Substitutions in a minibinder against a bacterial phosphatase

The target was bacterial 3-deoxy-D-manno-octulosonate 8-phosphate phosphatase.

Target sequence: MTIKLFLTDVDGVLTDAGMYYTESGDEFKKFNTHDGMGIRLLMQRGVKTGFITSESTRIVERRAAKLKIDYLYQGTWKKLDAAREICAKENISLAETAYIGDDVNCLELLSHVGLAACPANALPKIMAIPNIIHLEKRGGEGAVREFAELIMERYLA

Starting minibinder sequence: QSFEEVFAGEDELDSVVIEMRRADADEDADGDAGLYAFLVDAATGRVEEQSGPLDPDIEAVIRRIVQ

Co-folded model of the target and the binder:
């Protein structure tokens, strides 16, 4: 199996899902630099990349732009539909797609991709998905980097 | 600057990227107005790179995030 598309959720996967604000209401998200480099290394190997998230923020938009992510889908609970649209555009199958997610809104897509993983903080229902890879790292603490390294080691031609 | 040069130090510095949106940022504004980023050493909490002002309120939240 050769992975050609890498998809990731954002909150609880790229972040710790923390809600951080100043008293005046400035909003913060913490991203792990190792995850950014992991994504960049996949891109250098020709893997297409995407963020798919149920929330919509300019913070995530900016992060995707800085990493030069190929696809950004925000504000959607229909993550499998989004993944199918990307696959159609790239002429890539779901069997050639890797996806990492932690929560119930990821369950449908995790169940249809060729390579599924969850971070250590994933819900028990997500961890129970047949053949899902249980990563050792938590979201925001390098889980995406861990999955990227596994893909580069075992799932590229 | 190449993409690799921007991220070359991220693995070796044990750093995090904190993305911030100002409370008064216009949701419809073009570009990065009101959006800032900070490269922070996870071990010390020291801000190593910044694209915007580092007011005491912002610095206090950053310290809390990296504790």
């Amino acid at each position: 199996m050769t992975i050609k598309l890498f998809l990731t959720d954002v909150d609880g996967v790229l972040t710790d899902a923390g809600m951080y604000y100043t008293e005046s209401g400035d909003e913060f998200k913490k991203f792990n630099t190792h995850d950014g480099m992991g994504i960049r290394l996949l891109m250098q190997r020709g893997v297409k990349t995407g963020f798919i998230t149920s929330e919509s923020t300019r913070i995530v938009e900016r992060r995707a732009a800085k990493l030069k992510i190929d696809y950004l889908y925000q504000g959607t609970w229909k993550k499998l539909d989004a993944a199918r649209e990307i696959c159609a555009k790239e002429n890539i199958s779901l069997a050639e797609t890797a996806y990492i997610g932690d929560d119930v809104n990821c369950l449908e897509l995790l169940s249809h991709v060729g390579l599924a993983a969850c971070p250590a903080n994933a819900l028990p229902k997500i961890m129970a998905i047949p053949n899902i890879i249980h990563l050792e790292k938590r979201g925001g603490e390098g889980a995406v980097r861990e999955f990227a390294e596994l893909i580069m080691e075992r799932y590229l031609a | 600057q190449s993409f690799e040069e921007v991220f070359a130090g991220e693995d070796e510095l044990d750093s995090v990227v904190i993305e911030m949106r100002r409370a008064d940022a216009d949701e419809d504004a073009d570009g990065d107005a009101g959006l800032y980023a900070f490269l922070v050493d996870a071990a010390t909490g020291r801000v190593e790179e910044q694209s915007g002002p580092l007011d005491p309120d912002i610095e206090a939240v950053i310290r809390r995030i990296v504790q």

All structures and binding effects described here were predicted by computer, and none was measured.

We begin with A37K, which scored below the starting design. Ala37, on the binder's second strand, had only grazed the target's Arg62 and Lys66. Lysine placed a positive charge close to that of Lys66, so repulsion was the likely cost. The starting design remained the parent, meaning the best design so far, on which the next mutant was built.

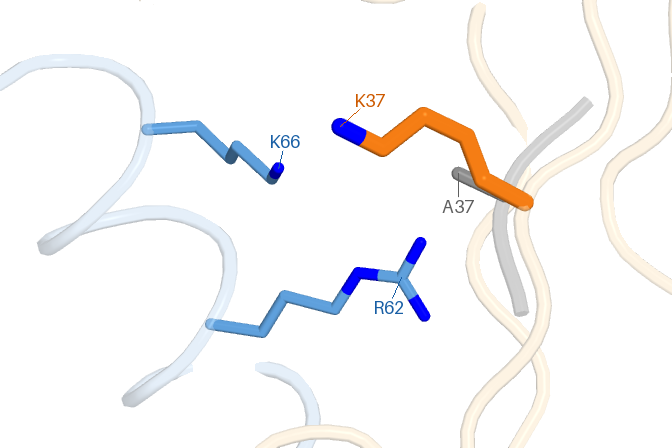
A37K is shown beside target Arg62 and Lys66, with the old side chain gray, the new one orange and the target's residues blue. Here and below, any dashes link polar atoms that lie close in one sampled model; the text counts only contacts that most of the models share.

With A23V, the modelled interface was essentially unchanged. In a binder loop, Ala23 had rested against target Gly25 and made a backbone hydrogen bond to target Asp26. Valine kept both and also reached target Ser24. That extra touch on a small polar residue apparently added little, and the substitution was not kept.

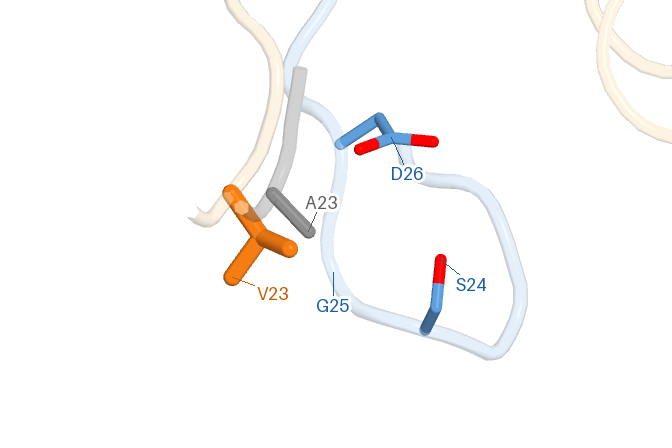
A23V is shown with target Ser24, Gly25 and Asp26.

The M20V mutant scored above the parent and took its place. Met20, on the binder's first strand, had lain against target Asp26 and Phe28, whereas valine touched only Phe28. This strand paired with a target strand through its backbone, and valine's branched side chain favors strand geometry, which may explain the gain. Elsewhere, binder Asp57 came to rest on target Thr22, while binder Glu10 and Asp11 lost their packing against target Thr33 and Met37.

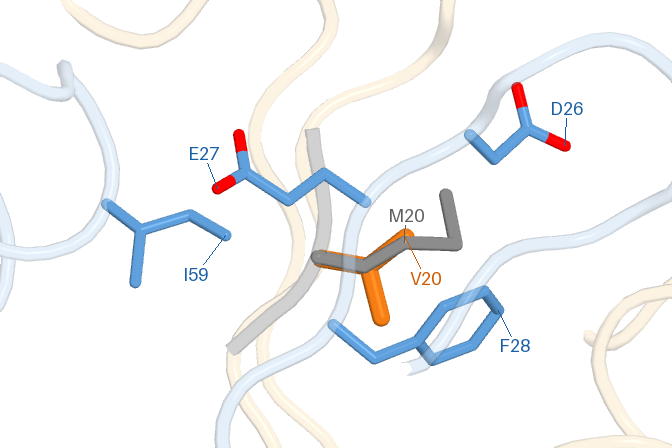
M20V appears among target Asp26, Glu27, Phe28 and Ile59.

On that new parent, E4V made the modelled interface deteriorate. From the binder's first helix, Glu4 had leaned on target Thr33, Gly36 and Met37 and formed a salt bridge with target Arg63. Valine managed only a glancing contact with Met37. It probably lacked both the reach and the charge for this surface, and the glutamate stayed.

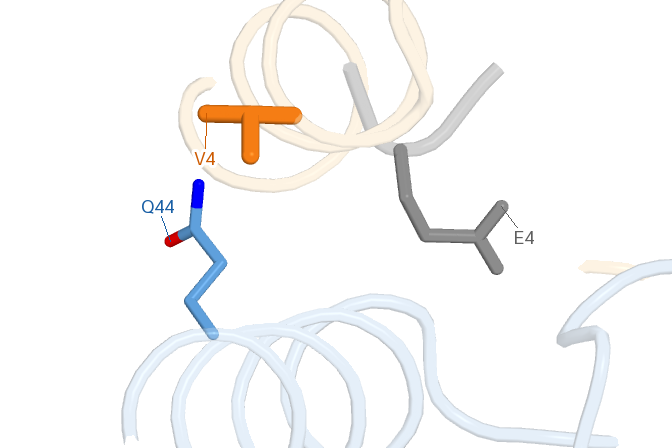
E4V is shown near target Gln44, with the old binder laid onto the new pose.

D26E scored below the parent. The binder's own Asp26, in a loop, had just brushed target Arg58. Glutamate gained a backbone hydrogen bond to that arginine, but the salt bridge between binder Asp32 and target Arg62 disappeared. The substitution preserved charge, so the longer side chain may have shifted the loop and traded away the more useful interaction.

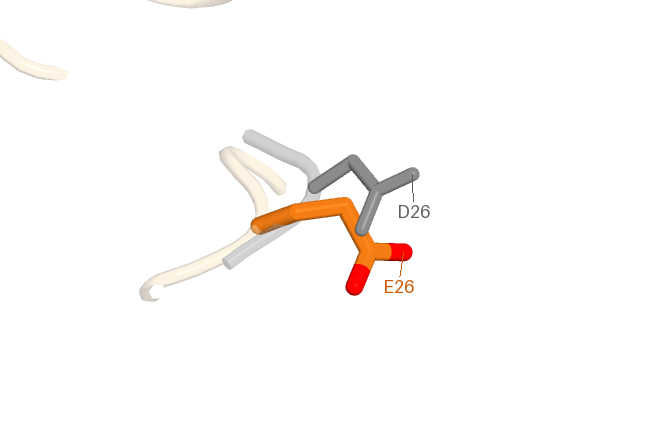
D26E is shown alone, with no target residue close enough to be drawn.

With V20F, the modelled interface deteriorated sharply. Binder Val20 had sat against target Phe28, but the mutant could not be placed reliably on the target, leaving no new contacts to interpret. Since valine had also done better than methionine, a reasonable inference was that this position suited a compact side chain and had little room for an aromatic ring.

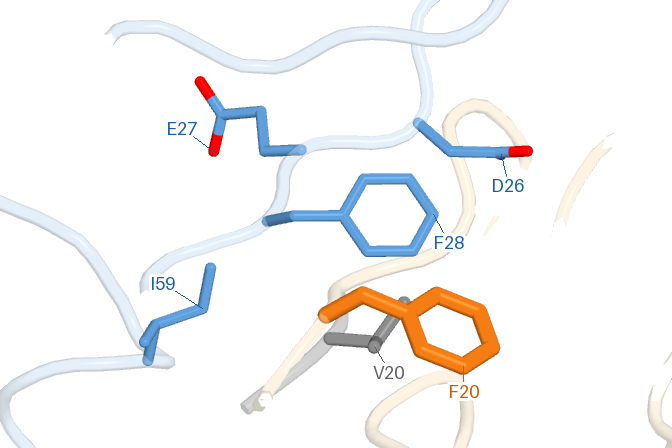
V20F is shown with target Asp26, Glu27, Phe28 and Ile59.

Next came V61Y, which scored below the parent. Val61, on the binder's second helix, had contacted target Thr22 and Phe28. Tyrosine kept those partners, extended to target Tyr20 and Tyr21, and hydrogen bonded to the Tyr21 backbone. However, binder Asp57 lost its contact with Thr22. Perhaps the large ring disturbed the seating of the helix, at a cost that its added contacts could not repay.

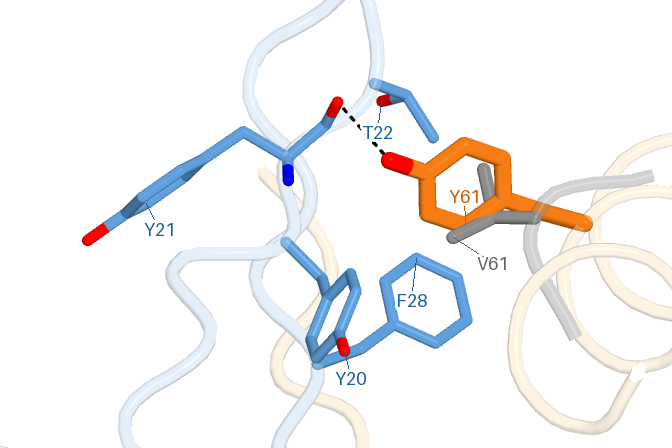
V61Y appears alongside target Tyr20, Tyr21, Thr22 and Phe28.

The modelled interface also deteriorated with D57N+I58F, in the same helix. Binder Asp57 had pressed on target Thr22 while lying near the like charge of target Asp26. Asparagine removed that repulsion but scarcely reached Thr22. Binder Ile58 had touched target Phe28, and phenylalanine spread onto target Thr22 and Asp26 as well. Elsewhere, binder Phe3 gained packing against target Arg62 and binder Ala23 against target Asp26, but binder Arg22 lost its salt bridge to that aspartate. Neither substitution was tried alone, so the blame could not be assigned.

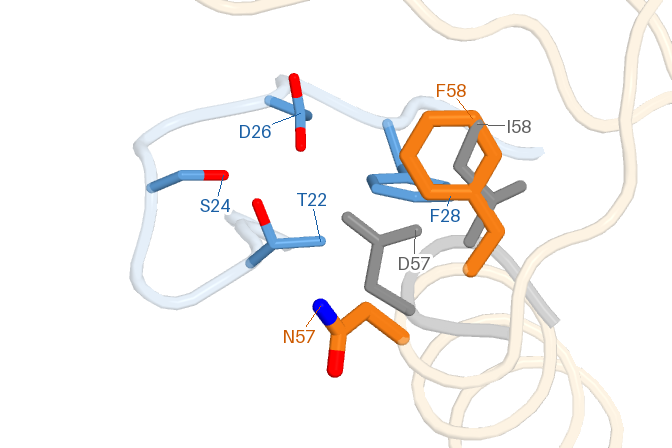
D57N+I58F is shown with target Thr22, Ser24, Asp26 and Phe28.

R21M gave a mutant that scored below the parent. On the binder's first strand, Arg21 had held target Glu27 by backbone pairing, packing and a salt bridge, and had also touched target Ile59. Methionine preserved the backbone hydrogen bond and lay against target Arg58 and Ile59, but could not form the salt bridge. That loss probably mattered most, even though binder Glu10 and Asp11 regained their contacts with target Thr33 and Met37.

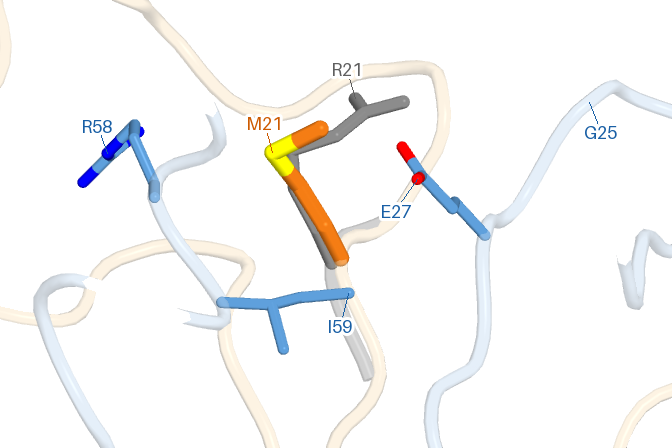
R21M is shown among target Gly25, Glu27, Arg58 and Ile59.

With E19L, the modelled interface improved, and this mutant became the parent. Glu19, also on the binder's first strand, had paired with the backbone of target Lys29, rested on target Phe31 and Ile59, and formed a salt bridge with target Arg62. Leucine gave up the salt bridge, kept the rest and added packing against target Arg63. In the binder's first helix, Phe3 and Phe7 settled against Arg62, with Phe7 also reaching target Lys66. Despite the positive charges nearby, the patch formed by Phe31 and Ile59 seemed to prefer a hydrophobic partner, perhaps because burying a carboxylate means stripping away its water.

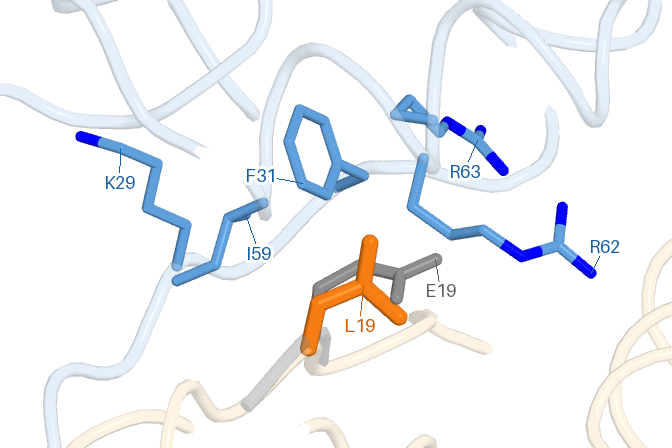
E19L is shown with target Lys29, Phe31, Ile59, Arg62 and Arg63.

I18V scored about level with this parent, which now carried M20V+E19L. At this position on the binder's first strand, isoleucine and valine both lay against target Phe28 and Lys30. Both are branched and hydrophobic, and isoleucine's extra carbon seemed dispensable. The parent stayed as it was.

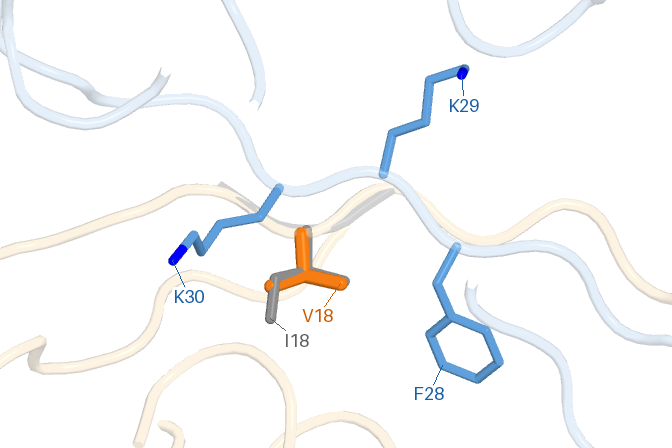
I18V appears beside target Phe28, Lys29 and Lys30.

The combination I18V+E49A scored above the parent, and both substitutions were carried forward. Binder Val18 again kept the contacts with target Phe28 and Lys30. Position 49, on the binder's third strand, had no lasting contact with the target as either glutamate or alanine. Because I18V alone had been neutral, the gain appeared to require E49A, whether by itself or together with the valine. The contacts did not explain why.

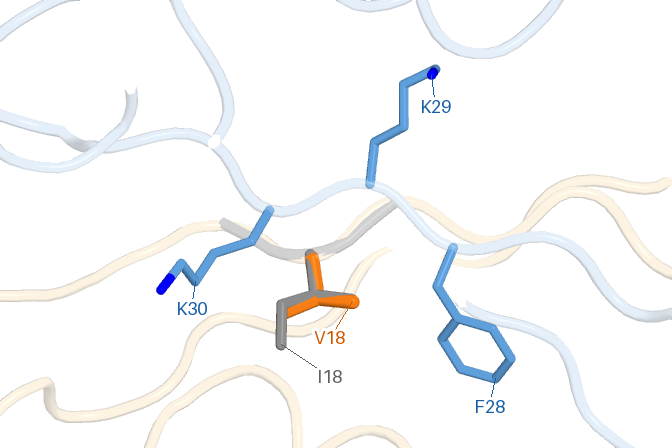
The I18V substitution of I18V+E49A is shown with target Phe28, Lys29 and Lys30.

S15A+D55T scored far below the new parent. Ser15, on the binder's first strand, had been hydrogen bonded to target Thr33, including a link from backbone to backbone. Asp55, in a binder loop, had made no persistent contact with the target. No dependable arrangement of the complex emerged for the mutant, and this result alone could not separate the two substitutions.

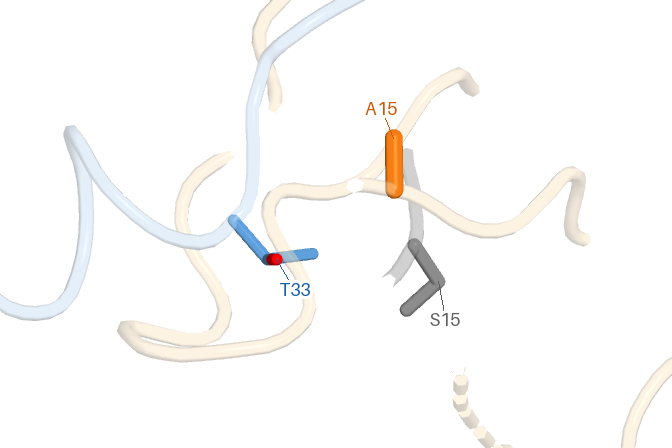
The S15A substitution of S15A+D55T is shown near target Thr33, with the mutant laid onto the parent's pose.

With S15A alone, the modelled interface deteriorated severely. Where binder Ser15 had bonded to target Thr33, the placement of the whole binder was now uncertain. Alanine can still make backbone hydrogen bonds, so the serine hydroxyl may have helped to hold this end of the strand in the right shape for pairing.

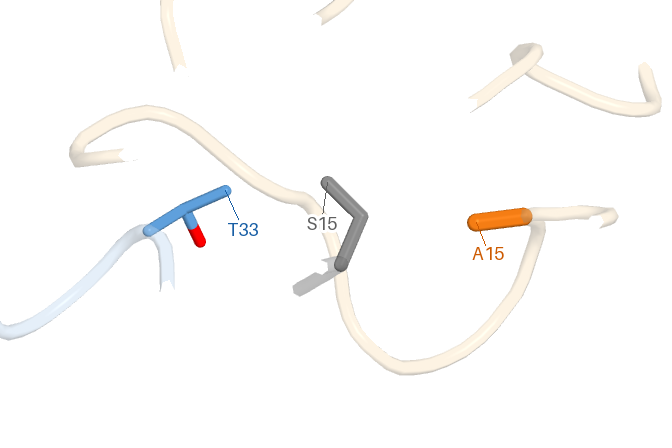
S15A is shown beside target Thr33, with the mutant superimposed on the parent's pose.

D55T by itself also scored far below the parent, so either half of the earlier pair was enough to do the damage. Binder Asp55 had no stable partner on the target, and the mutant yielded no trustworthy complex, so contacts offered no explanation. Aspartate often stabilizes turns and the beginnings of helices, and it might have served such a role just ahead of the binder's second helix.

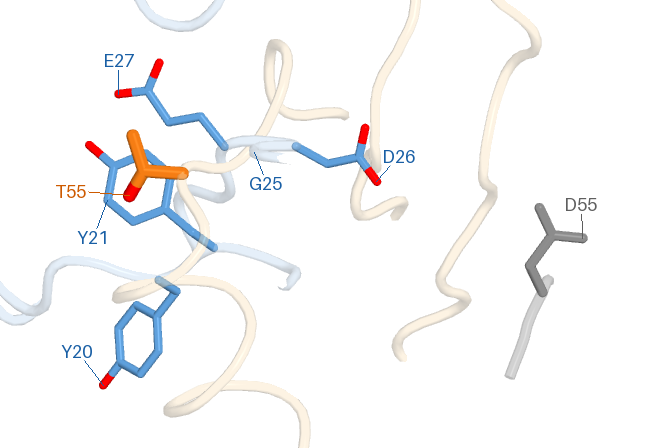
D55T is shown with target Tyr20, Tyr21, Gly25, Asp26 and Glu27, with the mutant laid onto the parent's pose.

For S15A+A43R, the modelled interface deteriorated greatly. In the parent, Ser15 had bonded to target Thr33, while the binder's loop residue Ala43 had no consistent target contact. Once more, the mutant could not be positioned with confidence. S15A alone had been enough to cause this, so the arginine evidently provided no rescue, and its own effect remained unknown.

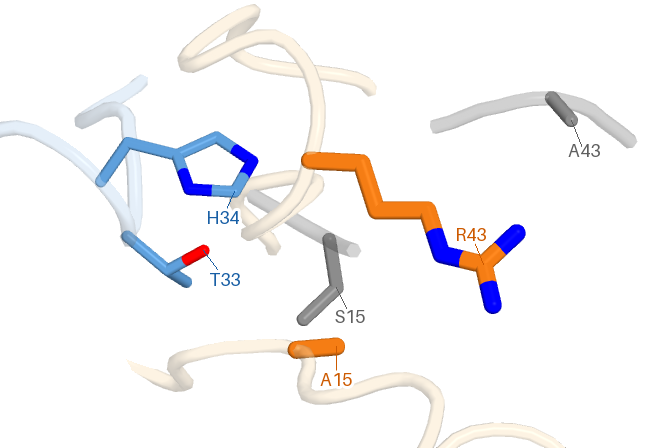
S15A+A43R is shown with target Thr33 and His34, with the mutant overlaid on the parent's pose.

The I65Y mutant scored below the parent. Ile65, on the binder's second helix, had nestled against target Tyr20 and Lys30, with a backbone hydrogen bond to Lys30. Tyrosine retained all of this and also reached target Phe28, so no lost contact accounted for the result. As at binder position 61, a bulky, partly polar ring may have fitted less comfortably than an aliphatic side chain.

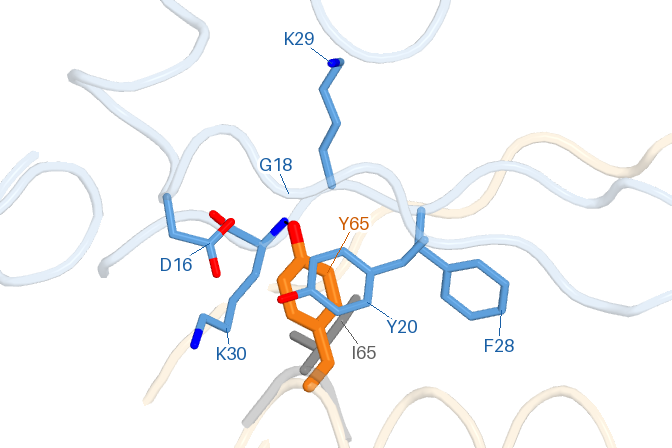
I65Y appears among target residues including Tyr20, Phe28, Lys29 and Lys30.

The best design overall therefore carried I18V+E19L+M20V+E49A. It scored far above the starting design, and its interface was predicted with confidence.

Final sequence: QSFEEVFAGEDELDSVVVLVRRADADEDADGDAGLYAFLVDAATGRVEAQSGPLDPDIEAVIRRIVQ

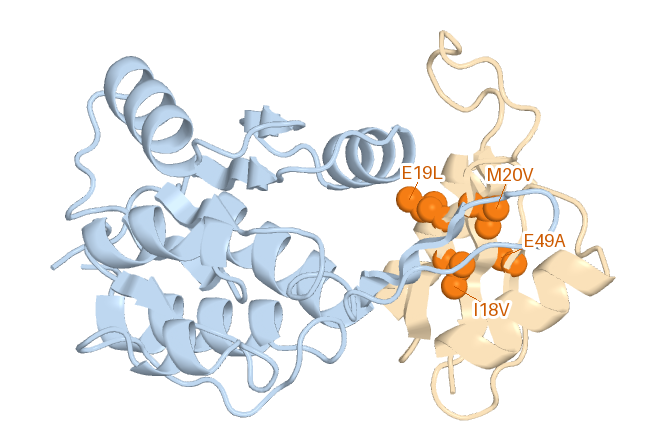
The whole final complex is shown with the target pale blue, the binder pale orange and the side chains that differ from the start as orange spheres.

So what did this target want from a binder? The predictions favored a strand that paired its backbone with the target's, joining binder Ser15, Val17, Leu19 and Arg21 to target Thr33, Phe31, Lys29 and Glu27, respectively. Along that strand, they favored serine at 15, valine or isoleucine at 18, leucine at 19 against target Phe31 and Ile59, a compact valine at 20 against target Phe28, and arginine at 21 to meet the charge of Glu27.

Around the strand, the predictions favored branched aliphatic residues on the binder's second helix, with Ile58, Val61, Ile62 and Ile65 covering the surface around target Tyr20, Thr22 and Phe28. The target's basic helix, bearing Arg58, Arg62, Arg63 and Lys66, was best met by acidic binder residues such as Glu4, Glu10 and Asp32, with packing from binder Phe3, Phe7 and Leu35. Away from the target, the preferred binder kept Asp55 and had alanine at 49 alongside Val18.

The changes to avoid in the binder, according to these predictions, were a positive charge at 37, a longer acid at 26, an aromatic ring at 20, 61 or 65, the pair D57N+I58F, and hydrophobic replacements for Glu4 or Arg21. The heaviest predicted penalties came from phenylalanine at 20 and from replacing Ser15 or Asp55.